Mutations in a minibinder against protein-L-isoaspartate O-methyltransferase

The binder covered a surface of protein-L-isoaspartate O-methyltransferase from Nonomuraea deserti made up of a leucine-rich helix, an adjacent β-strand and nearby loops. The structures were computed rather than measured, as was every judgment that a change strengthened, weakened or preserved binding.

Target sequence: MRGRQGLTADVADRIEALITTVSAVVPCGPRVRAALQAVPRHEFVPTLGLAFFGDGDARVIDRETDPAAWWDAVYSDTSIVTQLDDGATDLASGSGDHTSSASAPSTVASLLHLLAAGPGHRVMEIGTGTGWTACLLSHLAGEHGSVTSIEVGGRYVWLDGPEHGLP

Starting binder, 86 residues: MRRRRFPVYIIRADGDVRSEILTDEEIVEAIEEGEDEKIAARDEDGDAIAVASGVEGVDPEEVLDAIEELFDDDDDVLARVARRRR

Co-folded model of the target and the binder:
Amino acid sequence: MRGRQGLTADVADRIEALITTVSAVVPCGPRVRAALQAVPRHEFVPTLGLAFFGDGDARVIDRETDPAAWWDAVYSDTSIVTQLDDGATDLASGSGDHTSSASAPSTVASLLHLLAAGPGHRVMEIGTGTGWTACLLSHLAGEHGSVTSIEVGGRYVWLDGPEHGLP
Amino acid sequence: MRRRRFPVYIIRADGDVRSEILTDEEIVEAIEEGEDEKIAARDEDGDAIAVASGVEGVDPEEVLDAIEELFDDDDDVLARVARRRR
């Protein structure tokens, strides 16, 4: 029966496992848990990335050539670098200045816990990255709040919940 | 002239998250130093400001303009005077 529930059920299981992992190290109240459920991380991670695992191991992940490794990394408590040297350096080289990334889920959860964004709040973020944090913040701020996120080349505005601001 | 101060929440490059109270000019200085991964801020009256750094090339004027638009001195003074007078 599990194989017949489709990819959405598999994603829901990965999200719940991620929340369990994060909750072991960071307070994760009901509003943050709901945001993590409503704003799925995999929609914000590009096909290609450089994943940094806690043991110091860095690995190139590629959703097209090894989707299992990509899904596992995206839903692990790892940071994923999505751009080196403003795009000038191949991610496969594994070295360069990290110019865009998806922060580790527990790092993001720590921020959300301390920031305590709530309904109606106007939130500003500098360093949009993949946009995942901005969308989580938009979910927390709700329909009467807003998130302005600033990156090189301008700003993005997220309004009214868990909308995705990335193209 | 003294600017408004914001409680900010900063993701450092090592993934540690800390809080500080900074002016808009100090937020720009933190961004220009480039050591932090993300800064998020929320004012004390329940409005939240998430302010992040770690992206080289973010224009400080864009940051200052955004802070003023969210907390416009004229709009911010009127709205905050009303909130503070409540």

Strand 4 of the binder paired through backbone hydrogen bonds with target R122 to I126, while side chains from strands 1 to 3 covered target L111, L114 and L115. Each variant was made from, and compared with, the template, meaning the best design so far.

With Y9→I and A40→Y, computed binding went down sharply. Binder Y9 in strand 1 had rested on target L114, and A40 in strand 3 on target L111 and L115. The variant could not be placed reliably. A tyrosine may have been too large for the alanine's space, but neither mutation was tested alone.

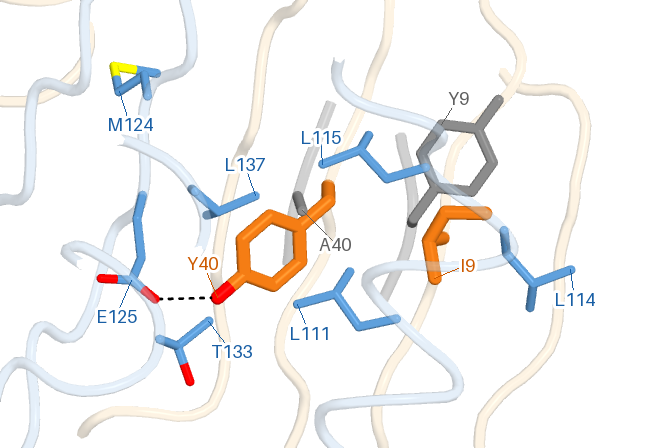
A40→Y and Y9→I near target L111, L114 and L115, with old side chains gray, new ones orange and target residues blue. Dashes in these pictures mark polar contacts in a single prediction; the description keeps to bonds found in a majority of the models.

The combination V17→K, D47→L and I49→K came out far behind in the prediction, with no dependable binding geometry. It put charges where binder V17 (strand 2) and I49 (strand 4) had met the nonpolar target residues L114 and M124. It also removed the strand 4 carboxylate that formed a salt bridge with target R122. Any of these could have contributed.

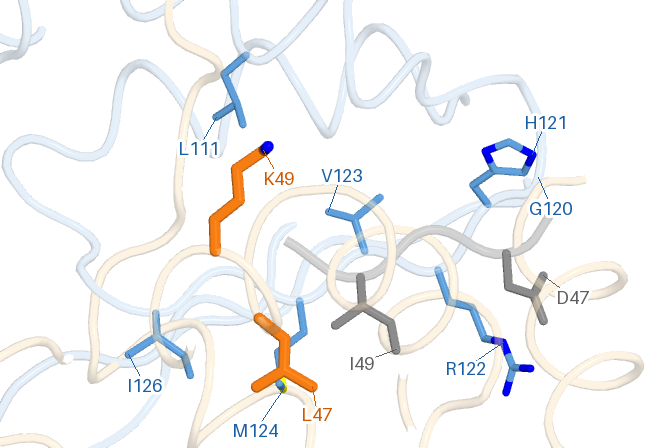
D47→L and I49→K near target R122 and M124, with the variant overlaid on the earlier pose.

A52→N made the modelled interaction much stronger. In strand 4, the alanine had touched target E125 and paired with the backbone of I126. Asparagine kept both contacts, hydrogen-bonded to target E125 and the G127 backbone, and reached T133, suggesting that a small amide suited this polar spot. The binder also shifted, bringing its A40 against target L114 and drawing its V63 off target I126. This variant became the template.

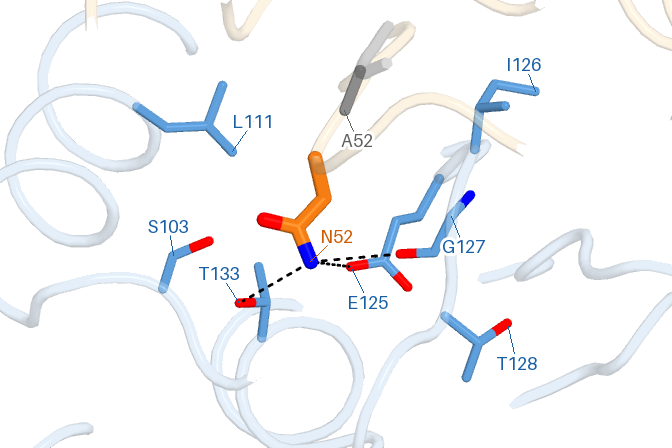
A52→N near target E125, I126, G127 and T133, with the old binder overlaid on the new pose.

A variant carrying A41→E, N52→K and E69→V was far inferior by the score and had no reliable pose. Binder A41 in strand 3 had only grazed target L115. Losing the N52 amide, or the salt bridge from E69 in helix 2 to target R155, therefore seemed a likelier cause.

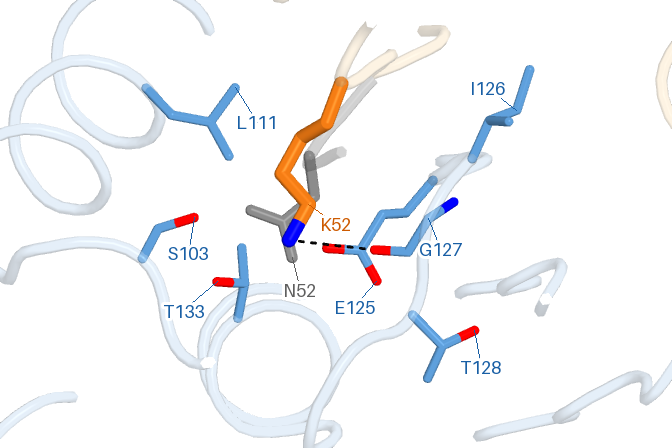
N52→K near target E125, G127 and T133.

Together, Y9→F, A48→S and A82→L raised computed binding. Binder F9 still lay on target L114, and S48 kept the strand 4 pairing and the contact with target L115, though not with V123. Position 82 in helix 3, previously without a steady partner, now packed against target T148, Y156 and W158 and made a backbone hydrogen bond to Y156. As the pose shifted, binder E37 gained target S103 and T107, and binder N52 settled against target G127, while a few nonpolar contacts lapsed. The larger leucine plausibly helped, but its share was not isolated. All three mutations were carried forward.

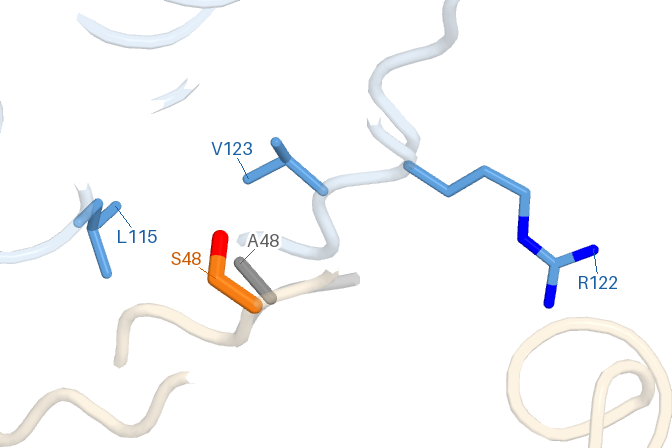
A48→S near target L115, R122 and V123.

The variant with V58→I and V81→L was predicted to bind more weakly. Loop position 58 lost its light touch on target I126 and V152, and L81 in helix 3 only brushed target I150, so the added bulk apparently offered little. Binder E37 lost its contacts, and binder N52 its packing against target G127.

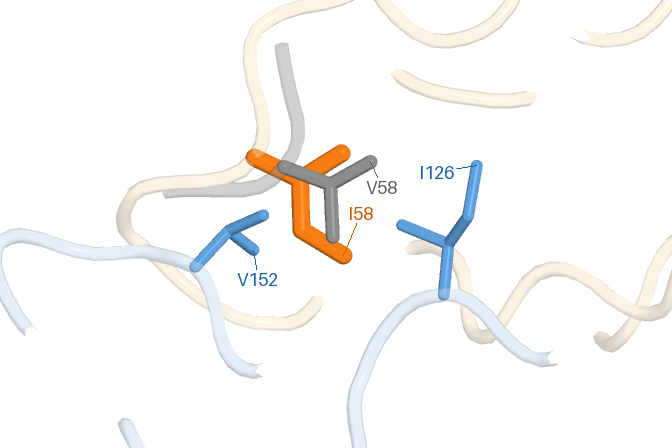
V58→I near target I126 and V152.

K38→H weakened the modelled interaction greatly. The strand 3 lysine had hydrogen-bonded to target S103 and lain along T107 and L111. Histidine kept the first two contacts but missed L111, perhaps because its ring lacks the reach of lysine's flexible hydrocarbon stem. The pose moved, and neighboring binder E37 disengaged.

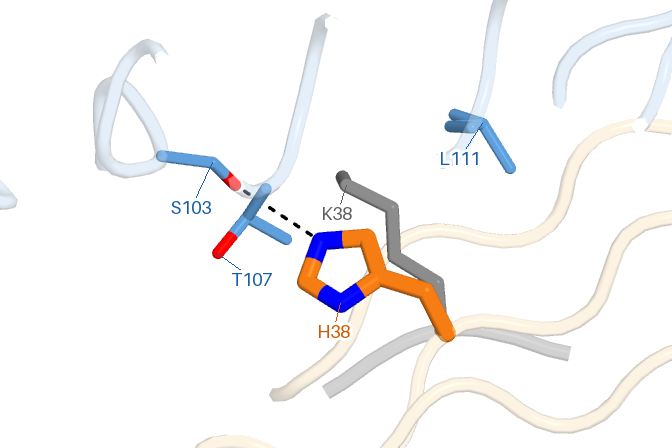
K38→H near target S103, T107 and L111.

L70→H, in helix 2, came out behind in the prediction. The leucine had no steady target contact in this template, whereas histidine lay against target R122, V123 and M124 and made a backbone hydrogen bond to R122. These gains may have been outweighed by the loss of binder E37's contacts and of binder N52's packing against target G127.

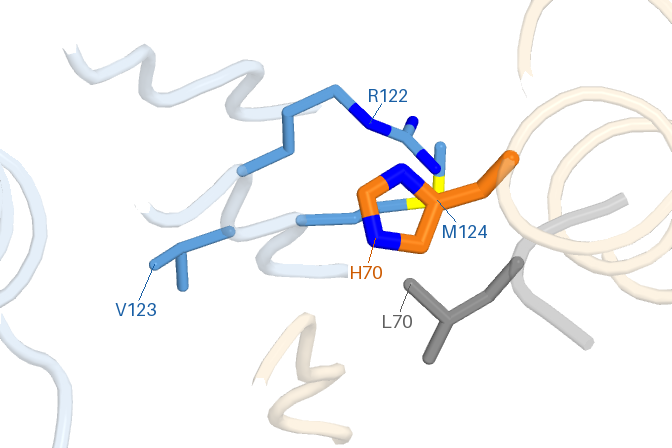
L70→H near target R122, V123 and M124, with the old binder overlaid on the new pose.

Computed binding went down with the loop mutations A13→P, S53→Q and R85→L. At two previously unengaged positions, P13 grazed target T107, and Q53 paired with the backbone of target I126 and touched G127. Binder R85 had packed against target I150 and Y156, with hydrogen bonds to E151 and Y156, and leucine retained none of this. Binder E37 again lost its partners.

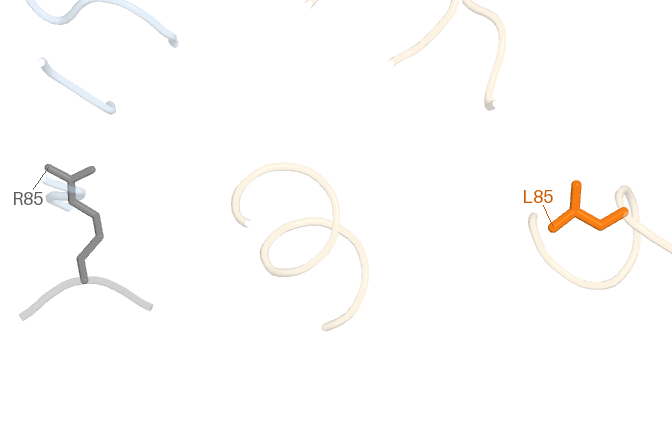
R85→L, with the old binder overlaid on the new pose and no target residue close enough to draw.

Pairing V55→I with V63→Y gave a variant far inferior by the score. Binder V55, in a loop, had rested on target T99, and V63 in helix 2 had just reached target I126. No trustworthy pose emerged, so crowding by the much larger tyrosine remained only a possible explanation.

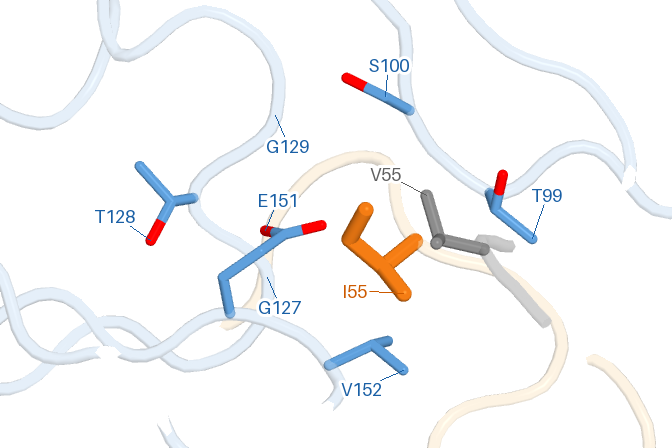
V55→I near target T99 and V152.

With K38→H, V77→A and V81→L, the binder was predicted to bind much more weakly. Neither helix 3 position had a steady contact before, and afterward only L81 brushed target Y156. Histidine again missed target L111 and binder E37 disengaged, so K38→H, which had a similarly large effect alone, probably sufficed to explain the result.

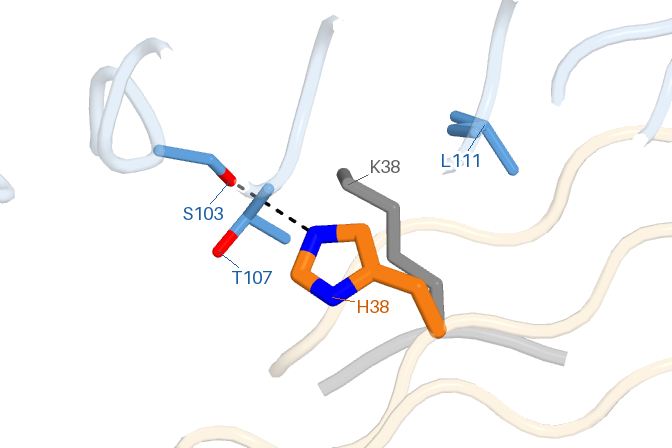
K38→H beside target S103, T107 and L111.

The modelled interaction got weaker with A66→L in helix 2. Alanine had lightly touched target M124 and I126, while leucine packed more fully against M124. That local change did not explain the decline, although binder N52 also stopped packing against target G127.

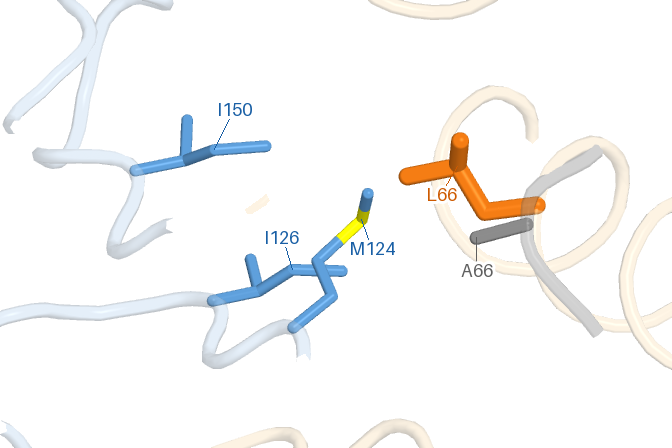
A66→L near target M124, I126 and I150.

D47→A sent computed binding down steeply. The strand 4 aspartate had held target R122 through a salt bridge, packing and a hydrogen bond to its backbone, whereas alanine hardly reached it. The binder shifted, its R42 left target L115, and its E37 lost the hydrogen bond to target S103. The charge pair thus appeared to anchor this end of the strand.

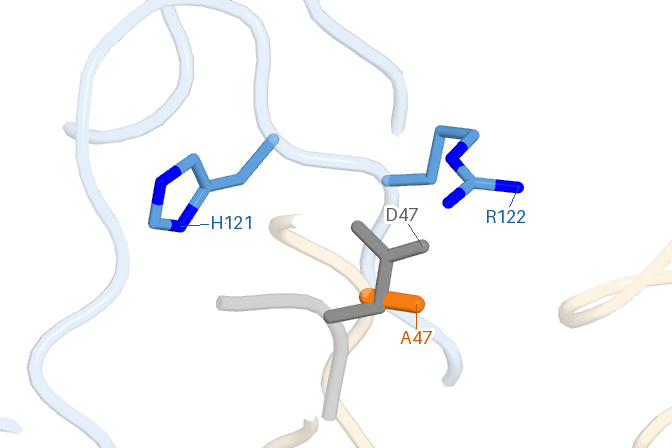
D47→A near target H121 and R122.

The set R42→K, S48→N and E62→A fell far behind in the prediction and could not be positioned with confidence. Binder R42 in strand 3 had hydrogen-bonded to the backbone of target L115, and both it and S48 had packed against that leucine. Binder E62 in helix 2 had only skimmed target I126 and I150. Losing arginine's hydrogen-bonding geometry or crowding position 48 might have been responsible.

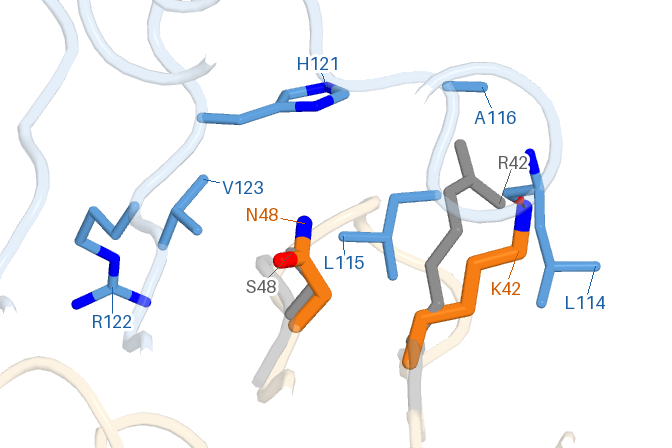
S48→N and R42→K near target L115, R122 and V123.

Combining V55→I with R85→L gave a variant that was superior by the score. Isoleucine kept the contact with target T99 and extended to V152, while L85 stayed against target Y156 but gave up arginine's other contacts. The added nonpolar packing at position 55 may have helped, though it was not tested alone. Each mutation had earlier appeared in an inferior variant, suggesting that the accompanying changes mattered. Both entered the template.

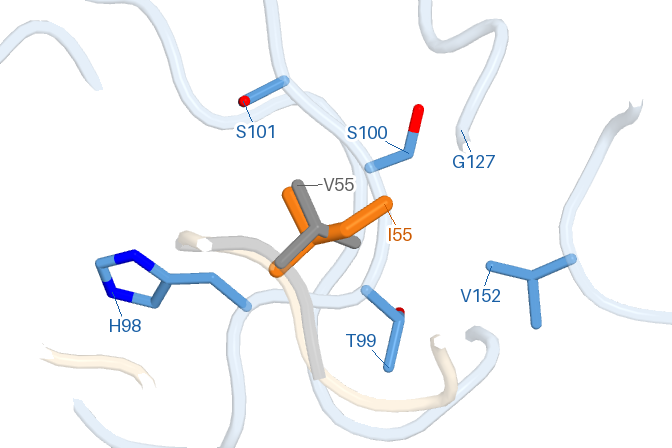
V55→I near target H98, T99 and V152.

On this template, L70→H made the modelled interaction much weaker. Histidine again replaced an unengaged leucine and met target R122, V123 and M124, now also hydrogen-bonding to the R122 backbone. The pose shifted, separating binder E37 from target S103 and T107 and ending binder N52's packing against target G127. Local gains again seemed to cost the fit elsewhere.

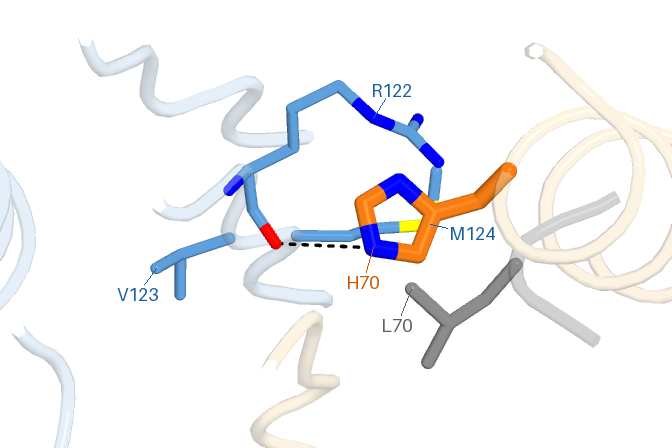
L70→H beside target R122, V123 and M124, with the old binder overlaid on the new pose.

The best design overall carried Y9→F, A48→S, A52→N, V55→I, A82→L and R85→L. It had a confidently modelled interface and was predicted to bind much more tightly than the starting binder.

Final sequence: MRRRRFPVFIIRADGDVRSEILTDEEIVEAIEEGEDEKIAARDEDGDSIAVNSGIEGVDPEEVLDAIEELFDDDDDVLARVLRRLR

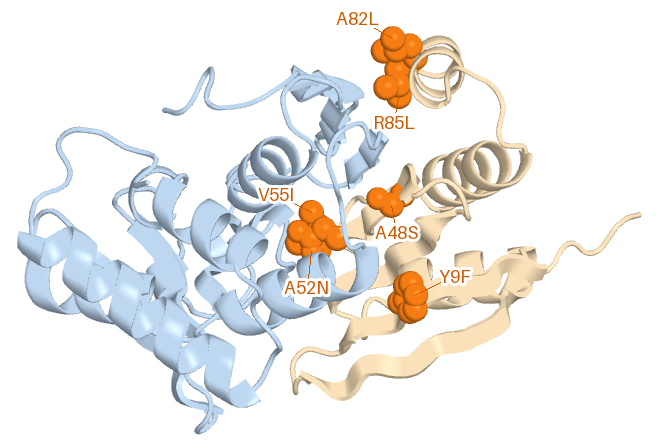
The whole final complex, with the target pale blue, the binder pale orange and side chains that differ from the start as orange spheres.

The predictions favored a binder whose strand 4 paired with target R122 to I126, with aspartate at position 47 facing target R122, a small residue at 48 and asparagine at 52 beside target G127. The asparagine's hydrogen bond to target E125 was absent from the final interface and so seemed dispensable. Along the target helix, the favored arrangement had nonpolar binder residues at 9, 11 and 17 over target L114, binder R42 at target L115, and binder E37 and K38 at target S103 and T107. Nonpolar side chains at binder positions 49 and 51 covered target M124 and I126. Binder I55 met target T99 and V152, and binder L82 and L85 met target Y156, although these three were supported only in combinations.

The predictions argued directly against alanine at binder position 47, histidine at 38 or 70, and leucine at 66. Less certainly, they disfavored charges at 17 and 49 and large rings at 40 and 63. New local contacts generally brought no predicted benefit when binder E37 or N52 lost its fit.